# Mutating a nanobody against a Plasmopara halstedii lectin

The starting design was a 122-residue nanobody (VHH) that sat with all three of its CDR loops against a surface made mostly of strands. Its target was the mannose-binding lectin of Plasmopara halstedii, whose sequence here may cover just one domain.

Target sequence: MKIIFSFLVALPLVKGIYKLPDGMSKCPVVGGPHGKPFDDTTMVQPGQKVESITICYNDRVDGIGMKFTPLSGFSQDPFHGSRKHCNESKLASDEYIIIMEAQTVKDDDHTKISYVRFMTNKKNIIEGGKETEEDDKKASCKAPEKHQLGGFFGRYGEEIDAIGPIWVQMDPIIYEPYHQNPQQVPVSNGQYNQYTQQAPQDSDSSDSIATKSYNY

Starting nanobody: QVQLQESGGGLVQAGGSLRLSCAVSGSTSSVLILDWYRQAPGKQRELVASLRPGLPPEYADSVKGRFTITRDNAKNTVYLQMNSLKPEDTAVYYCHAYSKPPGGSGPLKEYWGQGTQVTVSS

Computed backbone of the complex, before any changes:
């Protein structure tokens, strides 16, 4: 028998079919068709500082969210599912999540997410839920080069029914009228200018009002 | 605790093949990543091949297409099949593992085997 491979669906499938914003990519979603959709794509931003991940779980993943701060905006903390038995894991300033695994279980004809595992560039594991021994109920994917986990998409109800990662470029993307690479930057005289130099230090102004954005 | 023991090294002529084995024992269910490293005389140890759960194997550029890493979960063994060997592949080959910490979250713990010598003669 060959257990050599669980499939990572990943592949260059459908890439470019519907246009994600620049600096973002997704892995295929894992899970079932129940629940209401959610998608953090409109909230995440290349160059954002990711502060923490929250996983709420028992024998299932009940809820999941991230807290992050854009380059020049207020902190955001989208959350999906139910806040029961939560654990918040903070990331160090040079720490990024680069691998995600999700596992499923079938419960009364509903496929739901039973377990998630994340690995950081520092070889730290963050996990929650109840693992299965069934390899065909597991899926993993890895961030592209210079990308980090920025947010999630999927489906939720009282629990998480389906989930996938949104990978976000670590470096910001410059959109302004003076778009230039750093080598030829006439406006960047000593640094203050925009995003290219300051992106990494806006790390701890996070107490903005939490806005819930989960209505289906 | 995880223990790793390599075997299968030896002397082989250029163009030949060799299969290394690494027996994994102890807390094997905690092992997440299994790798092969090598260290040639006078050089730094380098990653050769890596298996991560649910992801395709990864290889150093210098061995892509010639080396294959596989795992037999029933035997708790990882293999490195080395084909089309070159004198530049001469090194001590080390099995390496990362395992989950106690409690499940936190830093992965590293384990190394003792190494097995591979010598490729021209």
């Amino acid at each position: 028998m060959k257990i050599i491979f669980s499939f990572l669906v990943a592949l260059p499938l459908v890439k470019g079919i519907y246009k994600l914003p620049d600096g973002m990519s997704k892995c295929p979603v894992v899970g079932g068709p129940h629940g209401k959709p959610f998608d953090d794509t409109t909230m995440v931003q290349p160059g954002q500082k990711v502060e923490s991940i929250t996983i709420c779980y028992n024998d299932r993943v009940d809820g999941i969210g991230m807290k992050f701060t854009p380059l020049s905006g207020f902190s955001q903390d989208p959350f999906h599912g139910s806040r029961k038995h939560c654990n918040e894991s903070k990331l160090a300033s040079d720490e990024y999540i680069i691998i995600m695994e999700a596992q499923t279980v079938k419960d009364d004809d509903h496929t739901k997410i039973s377990y998630v595992r994340f690995m950081t560039n520092k070889k730290n594991i963050i996990e929650g839920g109840k693992e299965t021994e069934e390899d065909d109920k597991k899926a993993s994917c890895k961030a592209p080069e210079k990308h980090q986990l920025g947010g999630f998409f999927g489906r939720y109800g009282e629990e998480i029914d389906a989930i996938g990662p949104i990978w976000v470029q670590m470096d910001p993307i410059i959109y302004e009228p003076y778009h230039q690479n750093p080598q030829q930057v006439p406006v960047s005289n000593g640094q203050y200018n925009q995003y290219t130099q300051q992106a990494p230090q806006d790390s701890d102004s996070s107490d903005s009002i939490a806005t819930k954005s989960y209505n289906y | 605790q995880v223990q790793l023991q390599e075997s299968g090294g030896g002397l082989v002529q250029a163009g030949g093949s060799l299969r290394l084995s690494c027996a994994v024992s102890g807390s094997t269910s905690s092992v997440l990543i299994l790798d092969w490293y090598r260290q040639a005389p006078g050089k730094q140890r380098e990653l050769v091949a890596s298996l991560r759960p649910g992801l395709p194997p990864e290889y150093a550029d210098s061995v892509k297409g010639r080396f294959t890493i596989t795992r037999d979960n029933a035997k708790n063994t990882v293999y490195l099949q080395m084909n089309s060997l070159k004198p530049e592949d001469t090194a001590v080959y080390y099995c390496h593992a990362y395992s989950k910490p106690p409690g499940g979250s936190g830093p992965l713990k590293e384990y190394w085997g003792q190494g097995t010598q591979v010598t490729v003669s021209s």

All structures and binding effects were computed rather than measured, and they may be mistaken. Numbering runs sequentially along each chain and follows no antibody scheme.

In CDR1, L32 lay against target R117 and I125, and I33 against target M119. In CDR2, L55 nestled among target I99, S140, C141 and K142, E58 formed a salt bridge with target K142, and R52 stood near the like charges of target K123 and K142. In CDR3, K100 paired with target E127 and E131, Y98 leaned on target K123, and G106 and L108 made backbone hydrogen bonds to target I125 and K123, respectively.

Each round introduced mutations into the parent, meaning the best design up to that point.

## Round 1: L108→W

Against the parent, L108→W lost heavily on predicted binding. The leucine had fitted against target M119, K123 and I125 while its backbone bonded to K123. With tryptophan, no reliable binding pose emerged. The larger ring may have been too bulky for a spot where the backbones met.

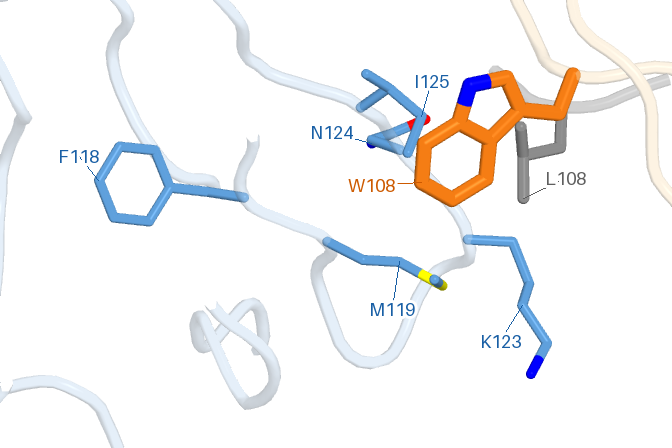
L108→W overlaid on the parent's pose near target M119, K123 and I125, with the old side chain gray, the new one orange and target residues blue. Dashes in these pictures mark polar contacts in a single prediction; the description keeps to bonds found in a majority of the models.

## Round 2: G54→D

After G54→D, the binder showed a large loss in predicted affinity relative to the parent. This CDR2 glycine had only grazed target S140, yet the aspartate variant could not be placed with confidence. The loop perhaps depended on glycine's small size or backbone freedom.

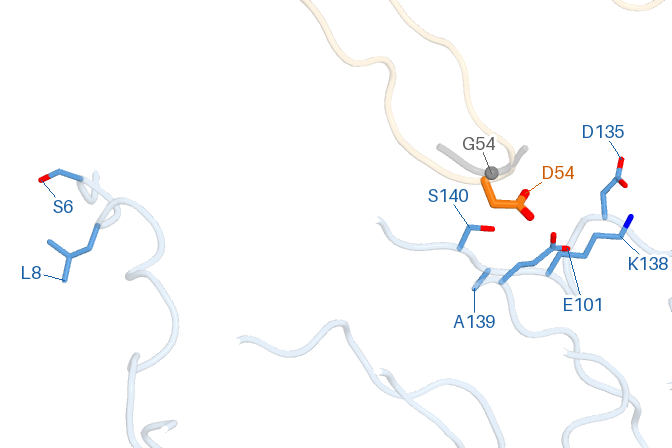
G54→D beside target E101, K138 and S140.

## Round 3: P53→H

In the P53→H variant, modelled recognition of the target was about equal to that of the parent. A backbone hydrogen bond to target S140 gave way to histidine packing against target K138. The exchange appeared roughly even, and the parent was kept.

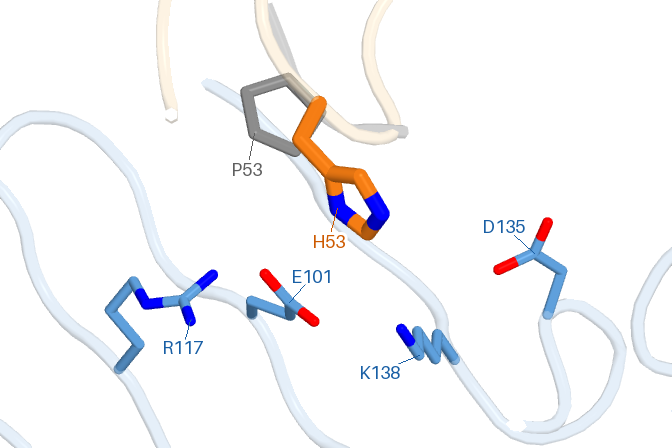
P53→H near target E101, R117 and K138.

## Round 4: P56→K

Relative to the parent, P56→K made the nanobody a much poorer predicted binder. The proline had no consistent contact with the target, so contacts did not explain why the variant lacked a convincing pose. Proline restricts the backbone, and here it may have shaped CDR2 next to binder L55.

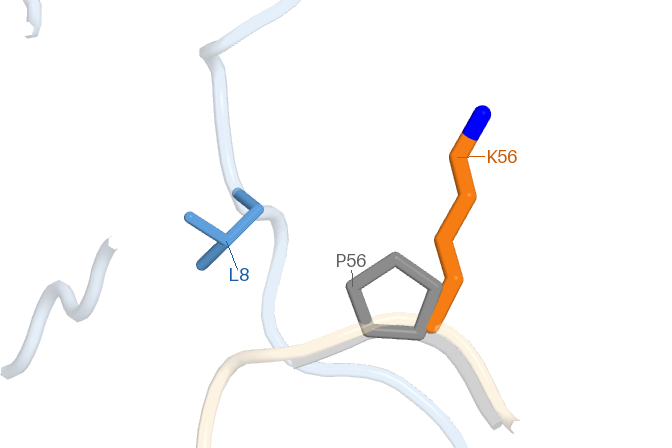
P56→K overlaid on the parent's pose, with target L8.

## Round 5: G54→Y, E58→D and L108→I

When G54→Y, E58→D and L108→I were introduced, computed binding weakened sharply, and no dependable pose remained. Tyrosine added bulk where glycine had brushed target S140, aspartate shortened the acid that had reached target K142, and isoleucine reshaped the side chain that had met target M119, K123 and I125. Any of these could have been responsible.

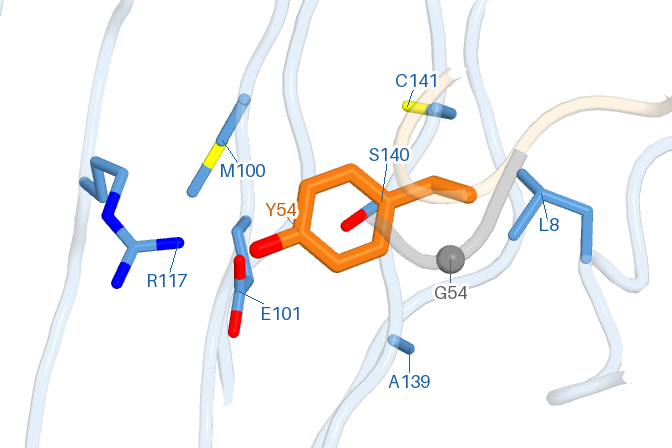
G54→Y overlaid on the parent's pose near target E101, A139 and S140.

## Round 6: P107→K

Predicted binding after P107→K was better than that of the parent. Proline had merely skimmed target K123 and N124. Lysine lay along target K122 and K123, hydrogen-bonded to the K122 backbone, and made a backbone hydrogen bond with N124. Elsewhere, binder R52 was no longer close to target K123.

A lysine beside other lysines might seem unfavorable, but its long hydrocarbon stem can pack while its tip donates a hydrogen bond, which plausibly explained the gain. K107 was carried forward.

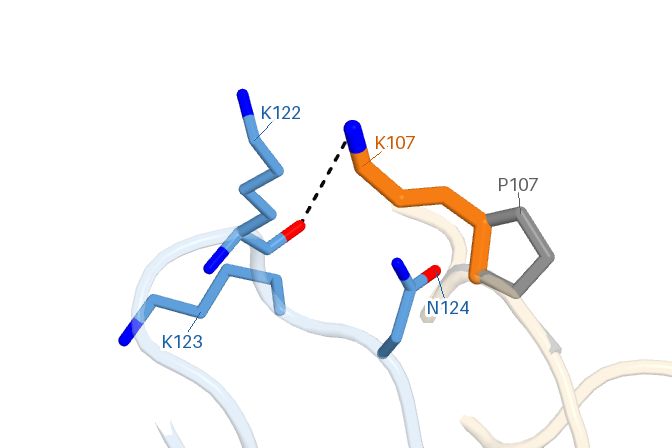
P107→K alongside target K122, K123 and N124.

## Round 7: K100→Q

Against the new parent, K100→Q was predicted to lose on binding by a wide margin. Lysine had formed salt bridges with target E127 and E131, despite the nearby positive charge of target R117. The glutamine variant had no trustworthy pose, suggesting that the charge mattered in this particular background.

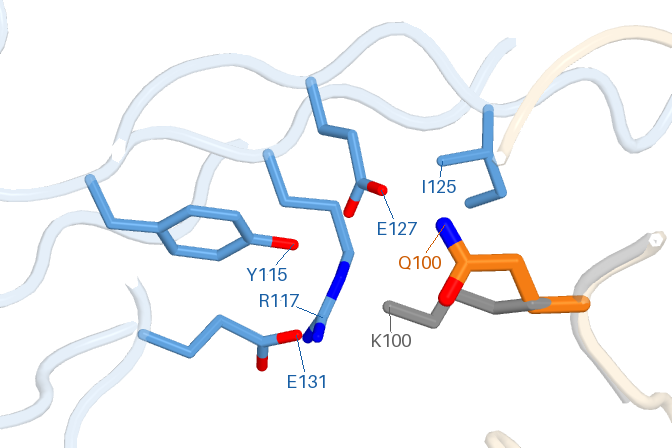
K100→Q overlaid on the parent's pose near target R117, E127 and E131.

## Round 8: P53→R, K100→Q and G103→R

After P53→R, K100→Q and G103→R, the binder showed near parity with the parent in computed affinity. Q100 replaced the lysine's salt bridges with hydrogen bonds to target R117 and E127, and binder G104 gained a backbone bond to that glutamate. R53 lost the bond to target S140 and approached target R117, while R103, like the glycine, scarcely reached target E127.

One or both arginines apparently made Q100 tolerable, perhaps by restoring positive charge. The parent stayed unchanged.

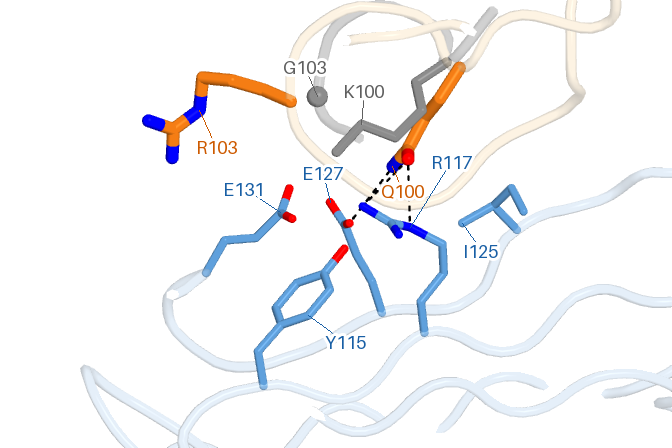
K100→Q and G103→R with target R117, E127 and E131.

## Round 9: L32→I

In the L32→I variant, predicted recognition of the target was poorer than in the parent. Both side chains rested on target R117 and I125, so the contacts offered no explanation. Isoleucine branches closer to the backbone and may have fitted less comfortably.

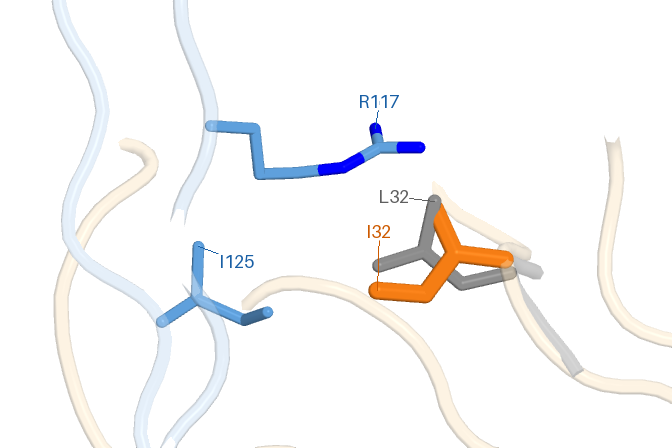
L32→I against target R117 and I125.

## Round 10: P53→R

Relative to the parent, P53→R made the nanobody a roughly equivalent binder in the predictions. The pose shifted, and the bond to target S140 was replaced by salt bridges with target E101 and E131. The arginine also came near target R117 and K138, so repulsion may have cancelled attraction. The parent was retained.

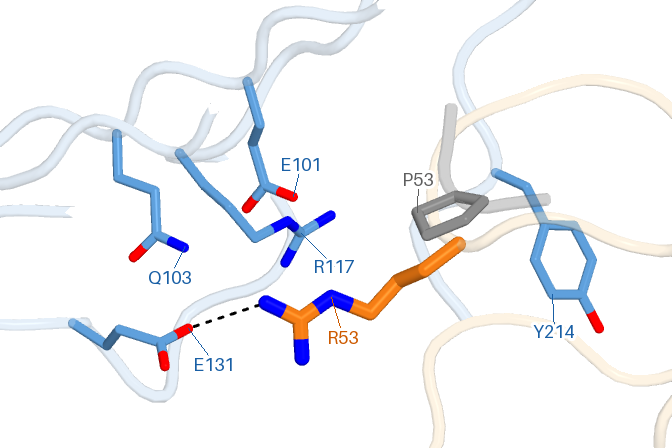
P53→R near target E101, R117 and E131, with the parent overlaid on the new pose.

## Round 11: G54→P, G103→L and G104→H

When G54→P, G103→L and G104→H were introduced, modelled binding weakened greatly. P54 packed against target K138, A139 and S140, and H104 against target E127, where the glycines had made only light contact. L103 found no steady partner. Meanwhile, binder P53 lost its bond to target S140, and binder K107 came off target K123. The added packing seemingly did not repay the disturbance to the loops.

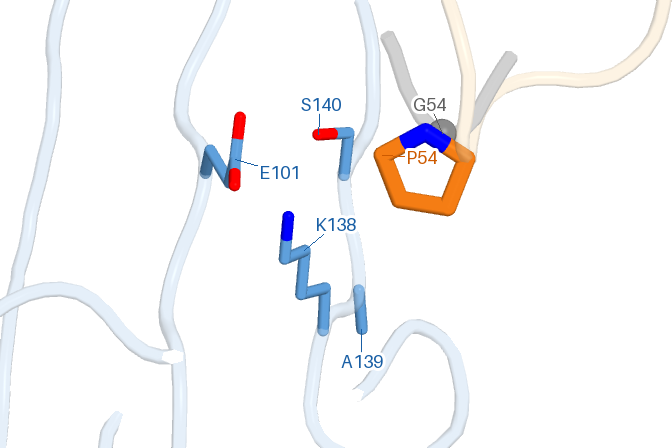
G54→P beside target K138, A139 and S140.

## Round 12: L55→V, E58→R and S105→R

Expected binding after L55→V, E58→R and S105→R was far worse than that of the parent, and the pose became uncertain. Valine shortened a side chain that had reached target I99 and S140 through K142. R58 reversed the charge that had paired with target K142, and R105 replaced a small hydrogen-bond partner of the target E127 backbone. Their effects could not be separated.

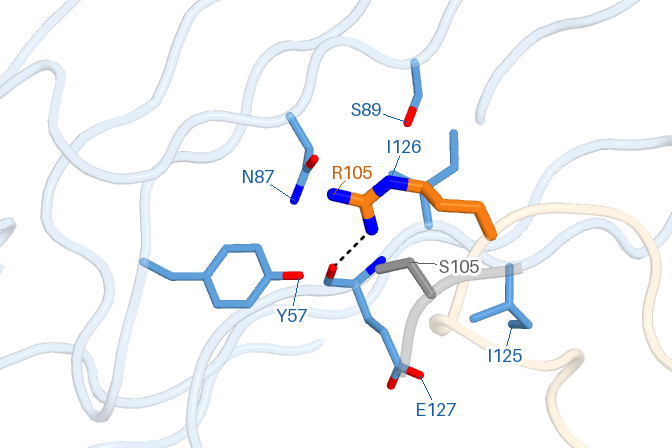
S105→R near target S89, I126 and E127.

## Round 13: I33→N, E58→V and G104→V

Against the parent, the combination of I33→N, E58→V and G104→V lost badly on computed binding. No credible pose was found. Asparagine made the side chain facing target M119 polar, V58 removed the acid paired with target K142, and V104 replaced a flexible glycine near target I125 and E127. Each was a plausible cost, but none was tested alone.

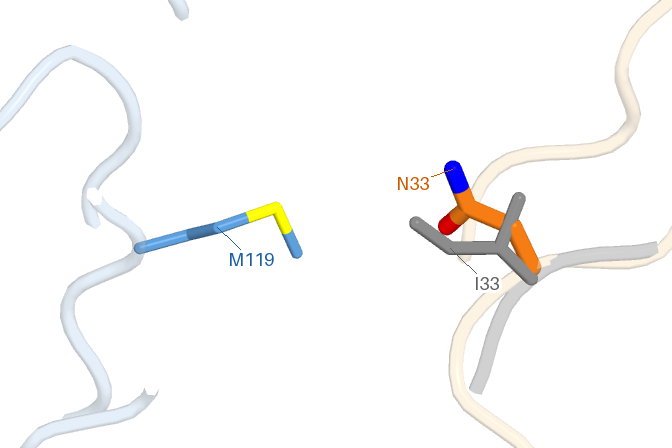
I33→N overlaid on the parent's pose beside target M119.

## Round 14: S105→I

After S105→I, the binder showed a steep loss in predicted affinity relative to the parent. Serine had hydrogen-bonded to the backbone of target E127, and the variant had no well-defined pose. Isoleucine's side chain cannot make that bond, and its branched bulk may also have crowded the site.

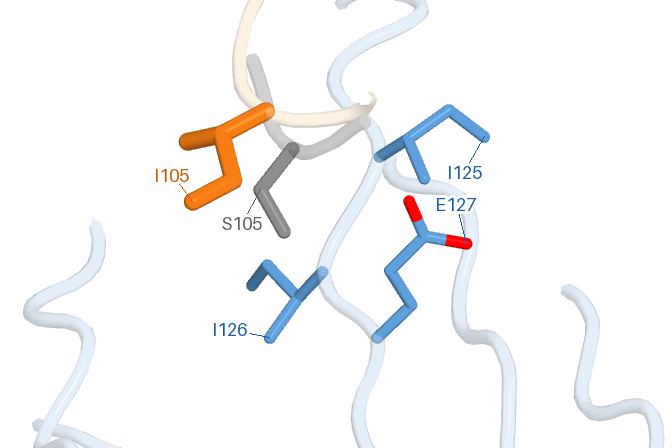
S105→I beside target I125, I126 and E127.

## Round 15: R52→Y

In the R52→Y variant, modelled recognition of the target was improved over the parent. Arginine had held a positive charge near target K142, whereas tyrosine settled against target I99. A neutral aromatic ring probably helped both by relieving repulsion and by covering hydrophobic surface. Y52 joined K107 in the parent.

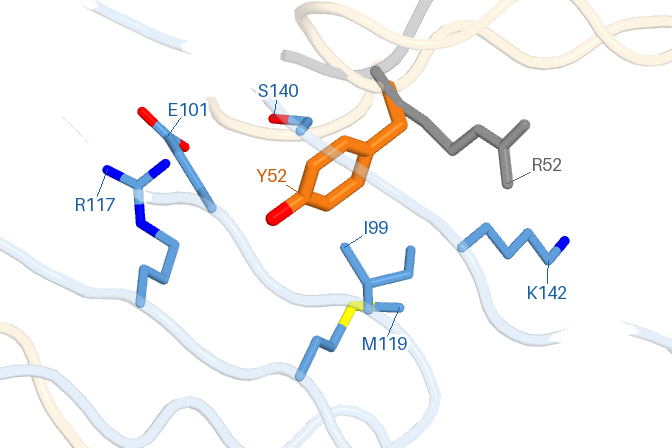
R52→Y among target I99, M119 and K142.

## Round 16: P53→R, K100→Q and S105→N

Relative to the parent, P53→R, K100→Q and S105→N made the nanobody a better predicted binder. N105 kept serine's bond to the target E127 backbone, added a hydrogen bond to target S89, and packed against target I126. Q100 traded salt bridges for hydrogen bonds to target R117 and E127 and contact with target I125. R53 gave up the bond to target S140 and sat near the like charge of target R117.

The neighbors adjusted too. Binder I33 reached target K123, Y52 reached target M119, and G104 bonded to target E127, while binder L55 left target K142 and K107 released target K123 and N124.

Amides both donate and accept hydrogen bonds, which may have suited this mixed polar surface, although no single mutation could be credited. All three were carried forward.

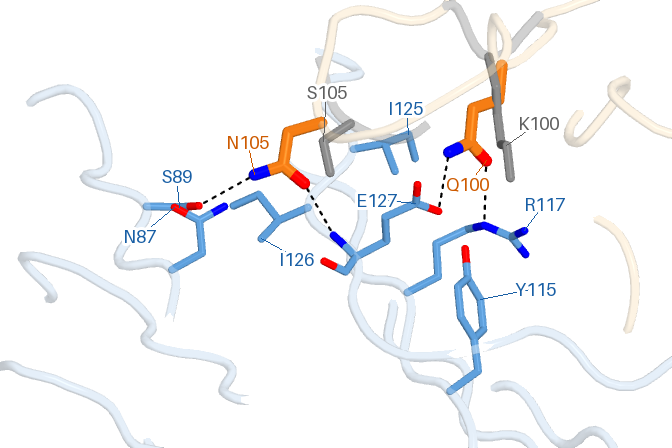
K100→Q and S105→N with target S89, R117, I125, I126 and E127.

## Round 17: R53→D, L55→Y and Q100→L

When R53→D, L55→Y and Q100→L were introduced, predicted binding fell far below that of the parent, leaving no reliable pose. Aspartate reversed the charge near target R117, tyrosine enlarged the side chain fitted against target I99, S140 and C141, and leucine removed the amide bonded to target R117 and E127. Crowding and lost hydrogen bonds were possible causes, but neither was isolated.

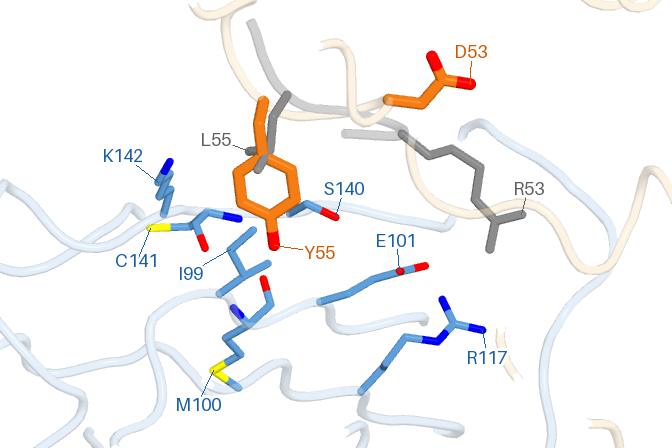
L55→Y and R53→D overlaid on the parent's pose near target I99, R117, S140 and C141.

## The final design

The best design came from round 16 and carried R52→Y, P53→R, K100→Q, S105→N and P107→K. It was predicted to bind far better than the start, with a confidently modelled interface.

Final nanobody: QVQLQESGGGLVQAGGSLRLSCAVSGSTSSVLILDWYRQAPGKQRELVASLYRGLPPEYADSVKGRFTITRDNAKNTVYLQMNSLKPEDTAVYYCHAYSQPPGGNGKLKEYWGQGTQVTVSS

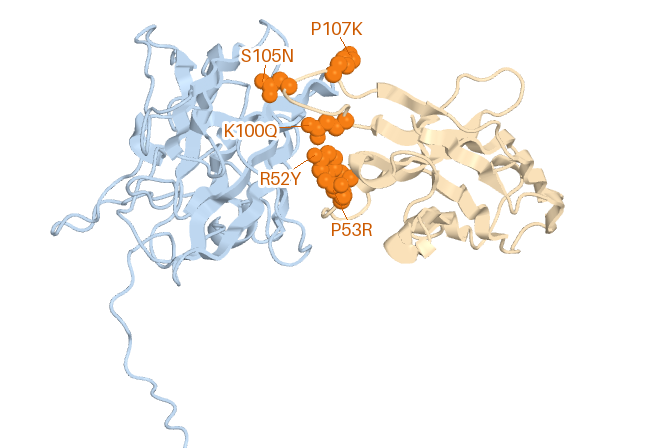
The whole final complex, with the target pale blue, the binder pale orange and side chains that differ from the start as orange spheres.

## What this target wants from a binder

The predictions favored hydrophobic cover over target I99, M119 and I125, supplied by binder L32, I33, Y52, L55 and L108. Tyrosine was preferred to arginine at position 52. Shape also seemed to matter, since isoleucine at 32 and tryptophan at 108 were each disfavored.

Along target K122 to E127, they favored a CDR3 held by backbone hydrogen bonds from G104, G106 and L108, with lysine at 107 and a small polar side chain, serine or asparagine, at 105. Binder position 100 took lysine or glutamine, but glutamine was tolerated only in combinations that included R53. Position 53 itself was permissive, accepting proline, histidine or arginine.

The predictions argued against replacing binder G54 or P56, even though they made little or no contact, and against a branched hydrophobic residue at 105. They also favored designs that kept binder E58 opposite target K142, although that acid was only ever changed alongside other residues.